# A minibinder on the helices of a PadR domain

The surface this binder covers is built from two stretches of the target, a transcription regulator PadR N-terminal domain-containing protein from Bacillales. One stretch lies near the start of the chain and the other toward its end. Both are largely helical and mix nonpolar side chains with polar and charged ones. The binder is a helical miniprotein of 68 residues.

Target sequence: MTRLMVLGMLRTKPMSGYELQQLLQVSEVDKWAGILPGSIYHALKKMDKEGLIKVANVESTGHRTKAIYEITEEGEREYEKLLIESFREPSVKLPVLLYTGLSMLNMPHNQADPKKIIKAIEDQIEELQAALADIRAGQEIKAQYIEVNELTNLTFQNMIDQYQLQIDFLERIKNTLIIRE

Starting binder sequence: GNAEFTKAFLNLPGSPKAVLVFDRIRKDFPGLTEREINAALLEAILSFEPGASKEEIYRKFAEIIRAQ

A model of the two together, with the target as the first chain:
Amino acid sequence: MTRLMVLGMLRTKPMSGYELQQLLQVSEVDKWAGILPGSIYHALKKMDKEGLIKVANVESTGHRTKAIYEITEEGEREYEKLLIESFREPSVKLPVLLYTGLSMLNMPHNQADPKKIIKAIEDQIEELQAALADIRAGQEIKAQYIEVNELTNLTFQNMIDQYQLQIDFLERIKNTLIIRE
Amino acid sequence: GNAEFTKAFLNLPGSPKAVLVFDRIRKDFPGLTEREINAALLEAILSFEPGASKEEIYRKFAEIIRAQ
């Protein structure tokens, strides 16, 4: 995932590792792509060693120098391969910790306190609602000020639908536990 | 170029900050084309360490334009 992102950015514009980190930080890739901006230097080092990128230029500013990376022909081929794989590989993430917890409630001699479980569910719903509100606000701001392309709108809608699906599931679990009381 | 890159960058799922700065710039510099804004906005964003405010990015953009 980090390799695809870095190659995609560098094929569009050569830039330094610092500039890449800055742009990924500003775009909040940790929230929608799961990429930590700090991991980029490790990825750059590795891809340079593999011949996927190279130092195209060295810029000097005062006492600092910075390497400007560009993608190589090998890097372009790797980018296309990784891009296609991103659509081929199944990437559904299931809430397996929640499924495990639900399964344990059905075990014999369960001593779980339903009130504590219901409170924990309510805490999760509150956090998910806050995250969902942030996603909705971000989409609304973009739509108000720029022309948002079709694939980006599909991405926002899928993120919204996933958060809402989890909230709805948690509400049903909570209601089931209340009824069982 | 930089203008095309910025247009694509503003379309990523995250970061309303850059979009809000873009909108303020359109209002405050109505004589600039979207391409001119996008090119200079990228330069302004890249001039800061992570964590720059909307106001800092806007002021740097204005500096860049007025120097031209």

Every structure and every effect on binding described here is computed, not measured in a laboratory. Each mutant is compared with the parent sequence, meaning the best design so far.

## Helix 2 and the segments on either side

Q: Do P13I, V19F and L20W together tend to improve or spoil binding to the target?

A: They tend to spoil predicted binding, so the parent sequence stays. In the parent, loop residue P13 rests on target W32. On helix 2, V19 touches target I141, K142, Y145 and I146, while L20 touches I141 and Y145. The mutant cannot be placed reliably. The large aromatic rings may crowd the target helix, but no substitution can be blamed individually.

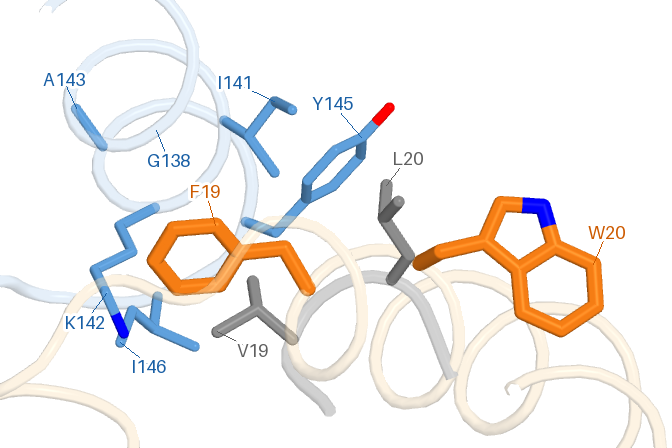
V19F and L20W, laid onto the parent's pose near target I141, K142, Y145 and I146, with old side chains gray, new ones orange and target residues blue. Dashes in these pictures mark polar contacts in a single prediction; the discussion ignores those that don't recur across predictions.

Q: How do F9V, S15K and F48W alter the interaction between binder and target?

A: The predicted interaction is diminished, and none is kept. The parent's F9, on helix 1, lies against target L23, V26 and S27. In the binder's loops, S15 touches target S27 and the backbone of F48 hydrogen-bonds to target Q22. With no dependable model of the mutant complex, the cause stays open.

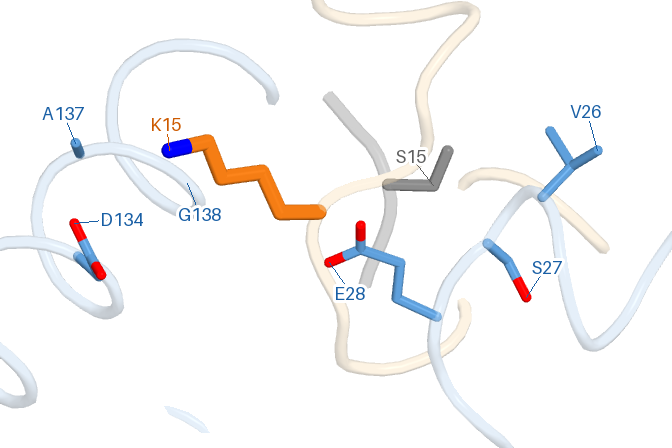
S15K beside target S27, E28, D134 and G138.

Q: Can you tell me whether F9I, P16E and F48T improve or worsen binding?

A: They greatly improve predicted binding, and this mutant becomes the parent sequence. Binder I9 keeps target L23 and exchanges V26 and S27 for M9. On helix 2, E16 retains proline's contact with target I141 and adds a backbone hydrogen bond to target E28, although the like charges sit close. T48 hydrogen-bonds to target Q22 through its side chain, where F48 uses its backbone.

Elsewhere, binder I45 gains target V26, binder L46 gains target K13 and M15, and binder V19 loses target I141. Smaller side chains at 9 and 48 may let helix 3 settle more closely, but the credit belongs to the set.

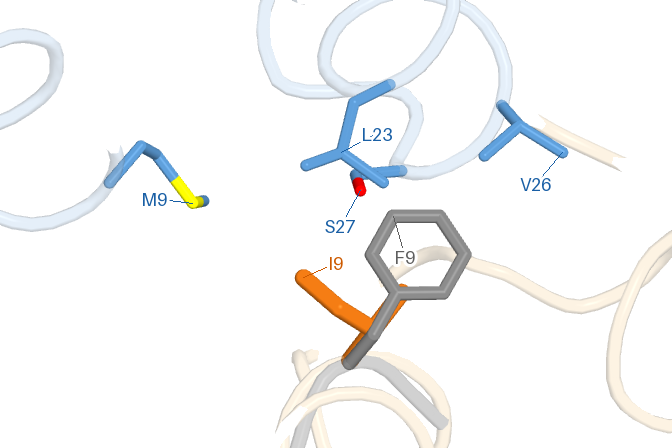
F9I among target M9, L23, V26 and S27.

Q: Is there any binding benefit from G14F, L20K and E49D?

A: None. They are a large predicted liability and are dropped. In the parent, loop residue G14 hydrogen-bonds through its backbone to target K142, L20 covers target I141 and Y145, and loop residue E49 only grazes target Y18 and Q22. The mutant's placement is uncertain. A ring may fit poorly where glycine sits, and lysine brings charge to a nonpolar contact, though neither effect is isolated.

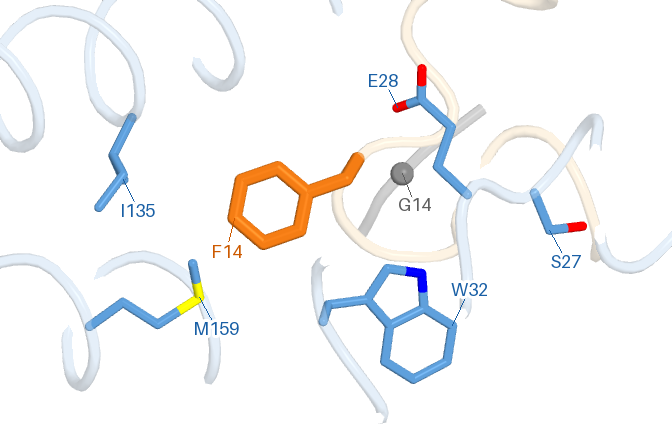
G14F with target S27, E28, W32, I135 and M159.

## Helix 3 and the end of helix 1

Q: Could you assess whether L46E makes this a better or a worse binder?

A: A far worse binder, by prediction, so leucine stays. From helix 3, L46 nestles among target K13, M15, E19 and L23. No trustworthy arrangement emerges for the mutant. Glutamate probably sacrifices nonpolar packing while bringing a negative charge near target E19, and nearby K13 apparently does not compensate.

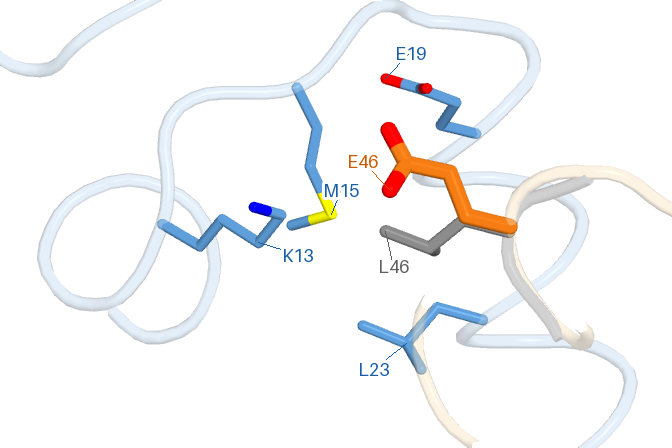
L46E, laid onto the parent's pose, with target K13, M15, E19 and L23.

Q: Do N11T, P13I and L46F tend to improve or spoil binding?

A: They are predicted to spoil it badly, and the parent sequence stands. Binder N11, at the end of helix 1, hydrogen-bonds to the backbone of target E147 and N149 and to the N149 side chain, while its own backbone bonds to target T152. Threonine may be too short to reproduce this network. The mutant also alters the residues facing target W32 and the patch around M15, and its position is unresolved, so the loss cannot be apportioned.

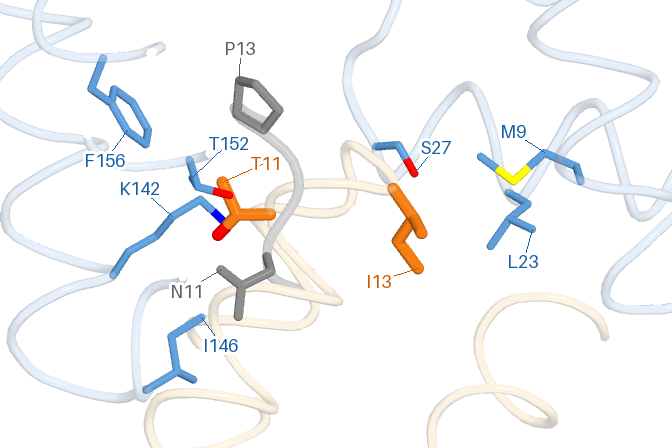
N11T and P13I, laid onto the parent's pose, near target S27, K142, I146, T152 and F156.

Q: How does I45S alter the interaction with the target?

A: The modelled interaction is sharply diminished, so isoleucine is retained. Binder I45, on helix 3, leans on target V26. The mutant yields no reliable complex, but a small polar serine would plausibly leave that valine poorly covered.

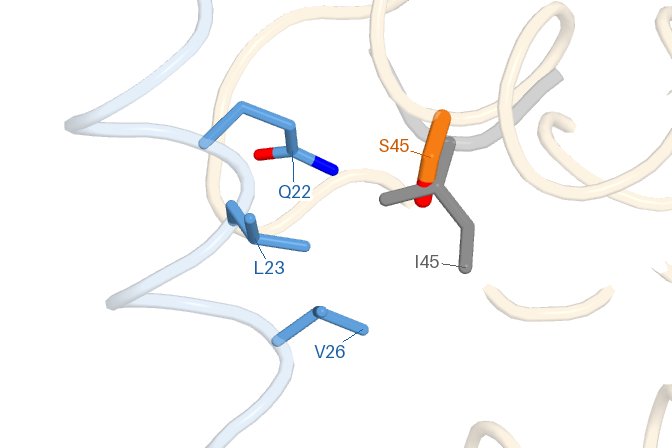
I45S, laid onto the parent's pose, beside target Q22, L23 and V26.

## Helix 2, helix 3 and their adjoining loops

Q: Can you tell me whether D23A improves or worsens binding?

A: It improves predicted binding and joins the parent sequence. Position 23, on helix 2, touches target Y145 as either aspartate or alanine. A methyl group may suit that aromatic neighbor better than a carboxylate, which is costly to shield from water. Farther away, binder L10 gains contact with target I146, and binder E16 no longer holds its charge close to target E28.

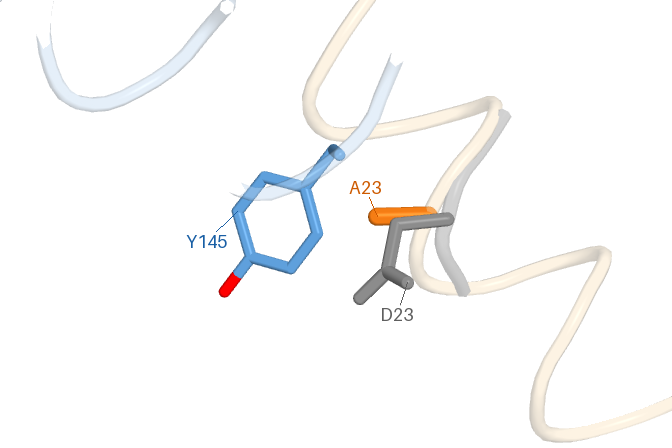
D23A next to target Y145.

Q: Is there any binding benefit from V19N, L46F and P50Q?

A: None. The set is a severe predicted liability and is discarded. The parent's V19 meets target K142, Y145 and I146, L46 fills the patch around target M15 and L23, and loop residue P50 rests on target Y18, Q21 and Q22. The mutant's contacts cannot be read with confidence. Added polarity at 19 and 50, or added bulk at 46, could each disturb packing.

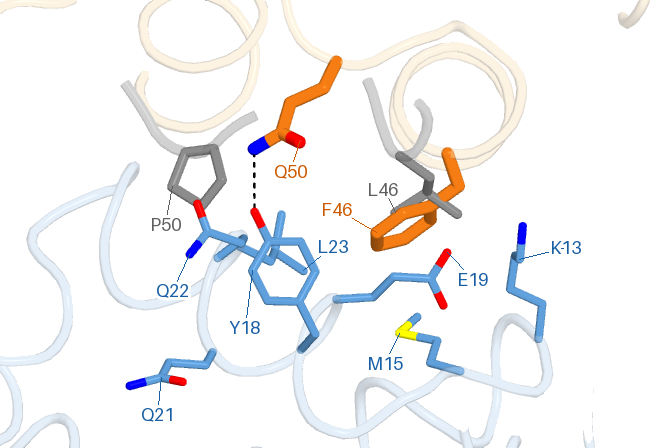
L46F and P50Q with target M15, Y18, E19, Q21, Q22 and L23.

Q: Could you assess whether S15H makes this a better or a worse binder?

A: A much worse binder in the prediction, so serine stays. In the loop before helix 2, the backbone of S15 hydrogen-bonds to the backbone of target S27 and to target E28. Histidine keeps the E28 bond and reaches target G138 but loses the S27 bond. Binder P13 gains target T155, while binder E16 leaves target I141. The larger side chain seems to displace the loop.

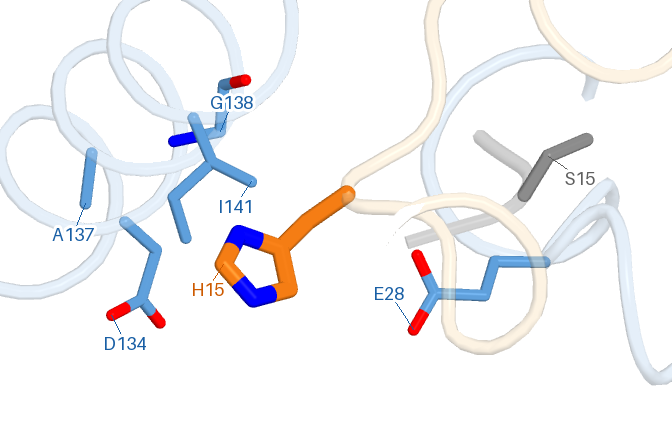
S15H, with the parent laid onto the mutant's pose, near target E28, D134, G138 and I141.

Q: Does S15Y tend to improve or spoil binding?

A: It is expected to spoil it severely and is not kept. Tyrosine holds the backbone bond to target E28 and touches target G138 and F156, but the S27 bond again disappears. Binder K17 gains contacts with target V26 and E28. Meanwhile, binder E16 leaves target I141 and nears the like charge of E28, binder V19 loses target I146, and binder I45 loses its backbone bond to target Q22. The new packing appears to cost the wider fit.

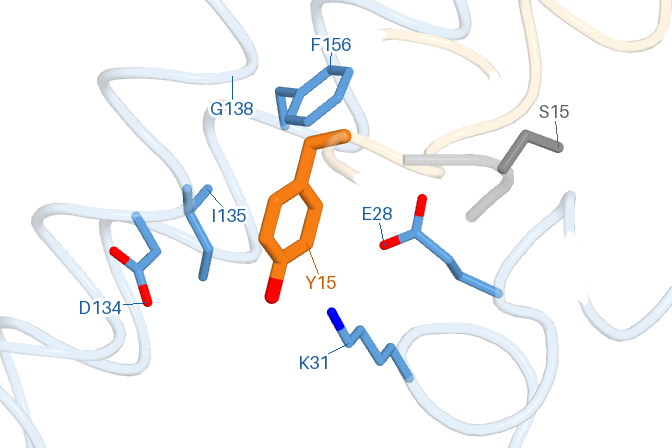
S15Y, with the parent laid onto the mutant's pose, near target E28, K31, G138 and F156.

Q: How do L20M, A23K and L46V alter the interaction?

A: The computed interaction is greatly diminished, leaving the parent sequence in place. M20 keeps leucine's contact with target I141, and K23 still touches target Y145 while adding a hydrogen bond to it. V46 holds target E19 and L23 but no longer reaches K13 or M15.

Binder L42 gains target L23, and binder T48 gains backbone bonds to target Y18 and Q22. However, binder I9 loses target L23, N11 loses its packing against target N149, and I45 loses its bond to target Q22. The shorter valine is a reasonable suspect, though it is not tested alone.

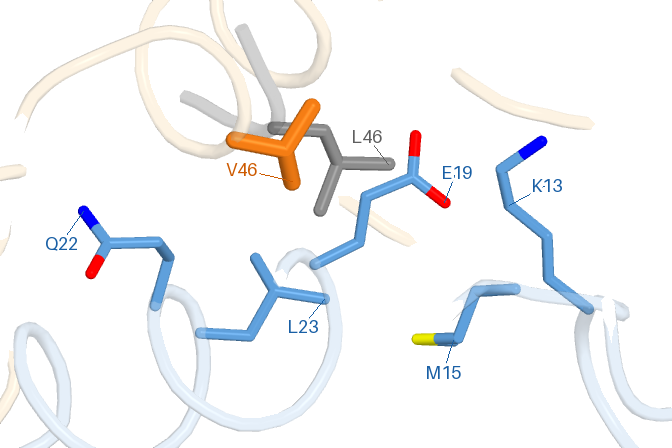
L46V among target K13, M15, E19, Q22 and L23.

Q: Can you tell me whether S15F improves or worsens binding?

A: It greatly worsens predicted binding and is dropped. Phenylalanine lies against target V26 and S27, but serine's backbone bonds to S27 and E28 are gone, and binder E16 approaches the like charge of target E28. Histidine, tyrosine and phenylalanine all lose the S27 bond, which suggests that this close backbone pairing needs a small residue.

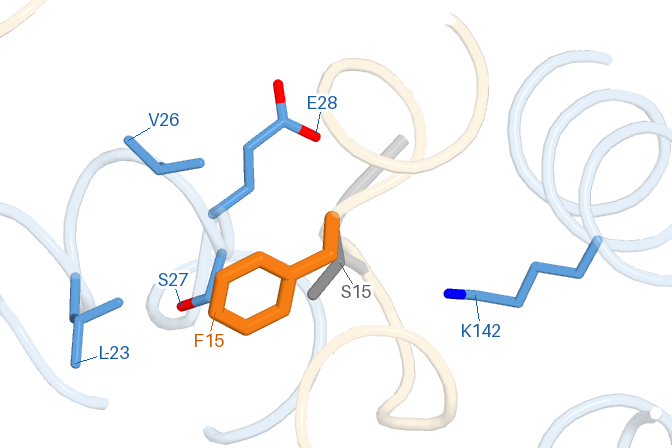
S15F beside target V26, S27, E28 and K142.

## The first turns of helices 1 and 2

Q: Is there any binding benefit from F5T?

A: None. It is a major predicted liability, so phenylalanine stays. From helix 1, the F5 ring spans target M9, T12, K13, M15 and L23, whereas threonine reaches only T12. Binder N2 and L42 also lose their contacts with target K13, and binder E16 loses its backbone bond to target E28. Threonine is probably too small and polar to cover this broad patch.

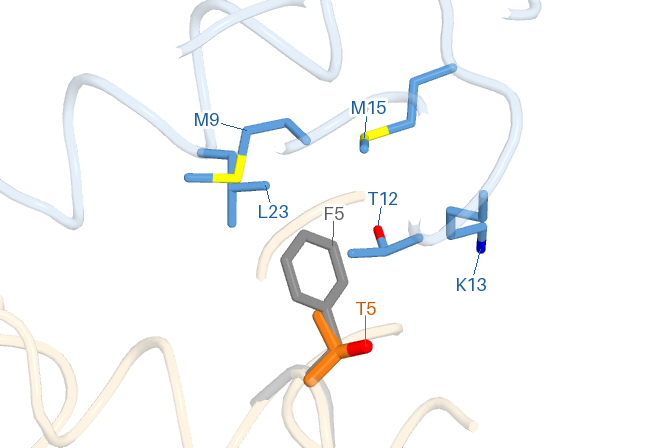
F5T with target M9, T12, K13, M15 and L23.

Q: Could you assess whether E16R makes this a better or a worse binder?

A: Neither. Predicted binding stays comparable, and the parent sequence keeps E16. Arginine preserves the backbone bond to target E28 and the contact with target I141, adding a salt bridge to target D134 and a hydrogen bond to its backbone. The contacts do not explain why these additions bring no gain.

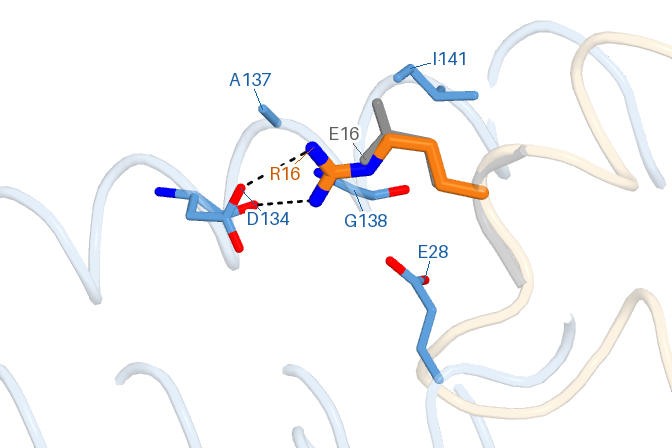
E16R near target E28, D134 and I141.

## The whole interface

The best design overall carries F9I, P16E, D23A and F48T. It is predicted to bind far better than the starting sequence, and its interface is modelled with confidence.

Final binder sequence: GNAEFTKAILNLPGSEKAVLVFARIRKDFPGLTEREINAALLEAILSTEPGASKEEIYRKFAEIIRAQ

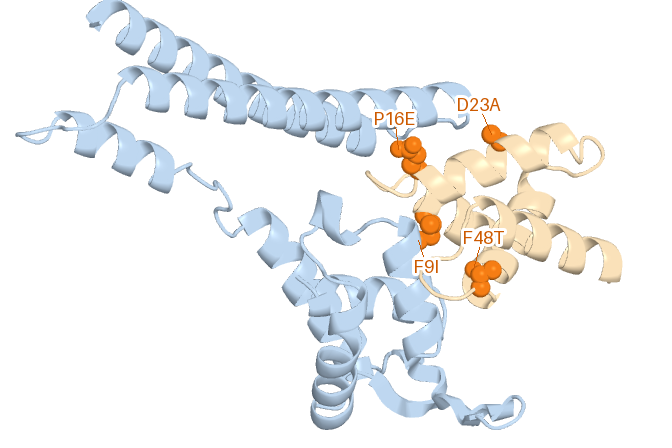
The final complex, with the target pale blue, the binder pale orange and the side chains from F9I, P16E, D23A and F48T as orange spheres.

The predictions favor nonpolar cover over target M9, M15, L23 and V26. Single substitutions support a large ring at binder position 5, isoleucine at 45 and leucine at 46. Binder I9, E16 and T48 are favored as a group, with T48 hydrogen-bonding to target Q22, and position 16 also accepts arginine. Against target I141, Y145 and I146, the favored design presents V19, L20, F22 and A23, with alanine preferred to aspartate at 23.

Between these patches, the predictions favor a small serine at binder position 15, its backbone paired with target S27. Binder N11, P13, G14 and P50 also appear worth preserving, although, like V19 and L20, they are changed only in combinations. The changes to avoid are aromatic rings at 15, small polar residues at 5 or 45, and negative charge at 46, where mutants containing phenylalanine or valine also fare poorly.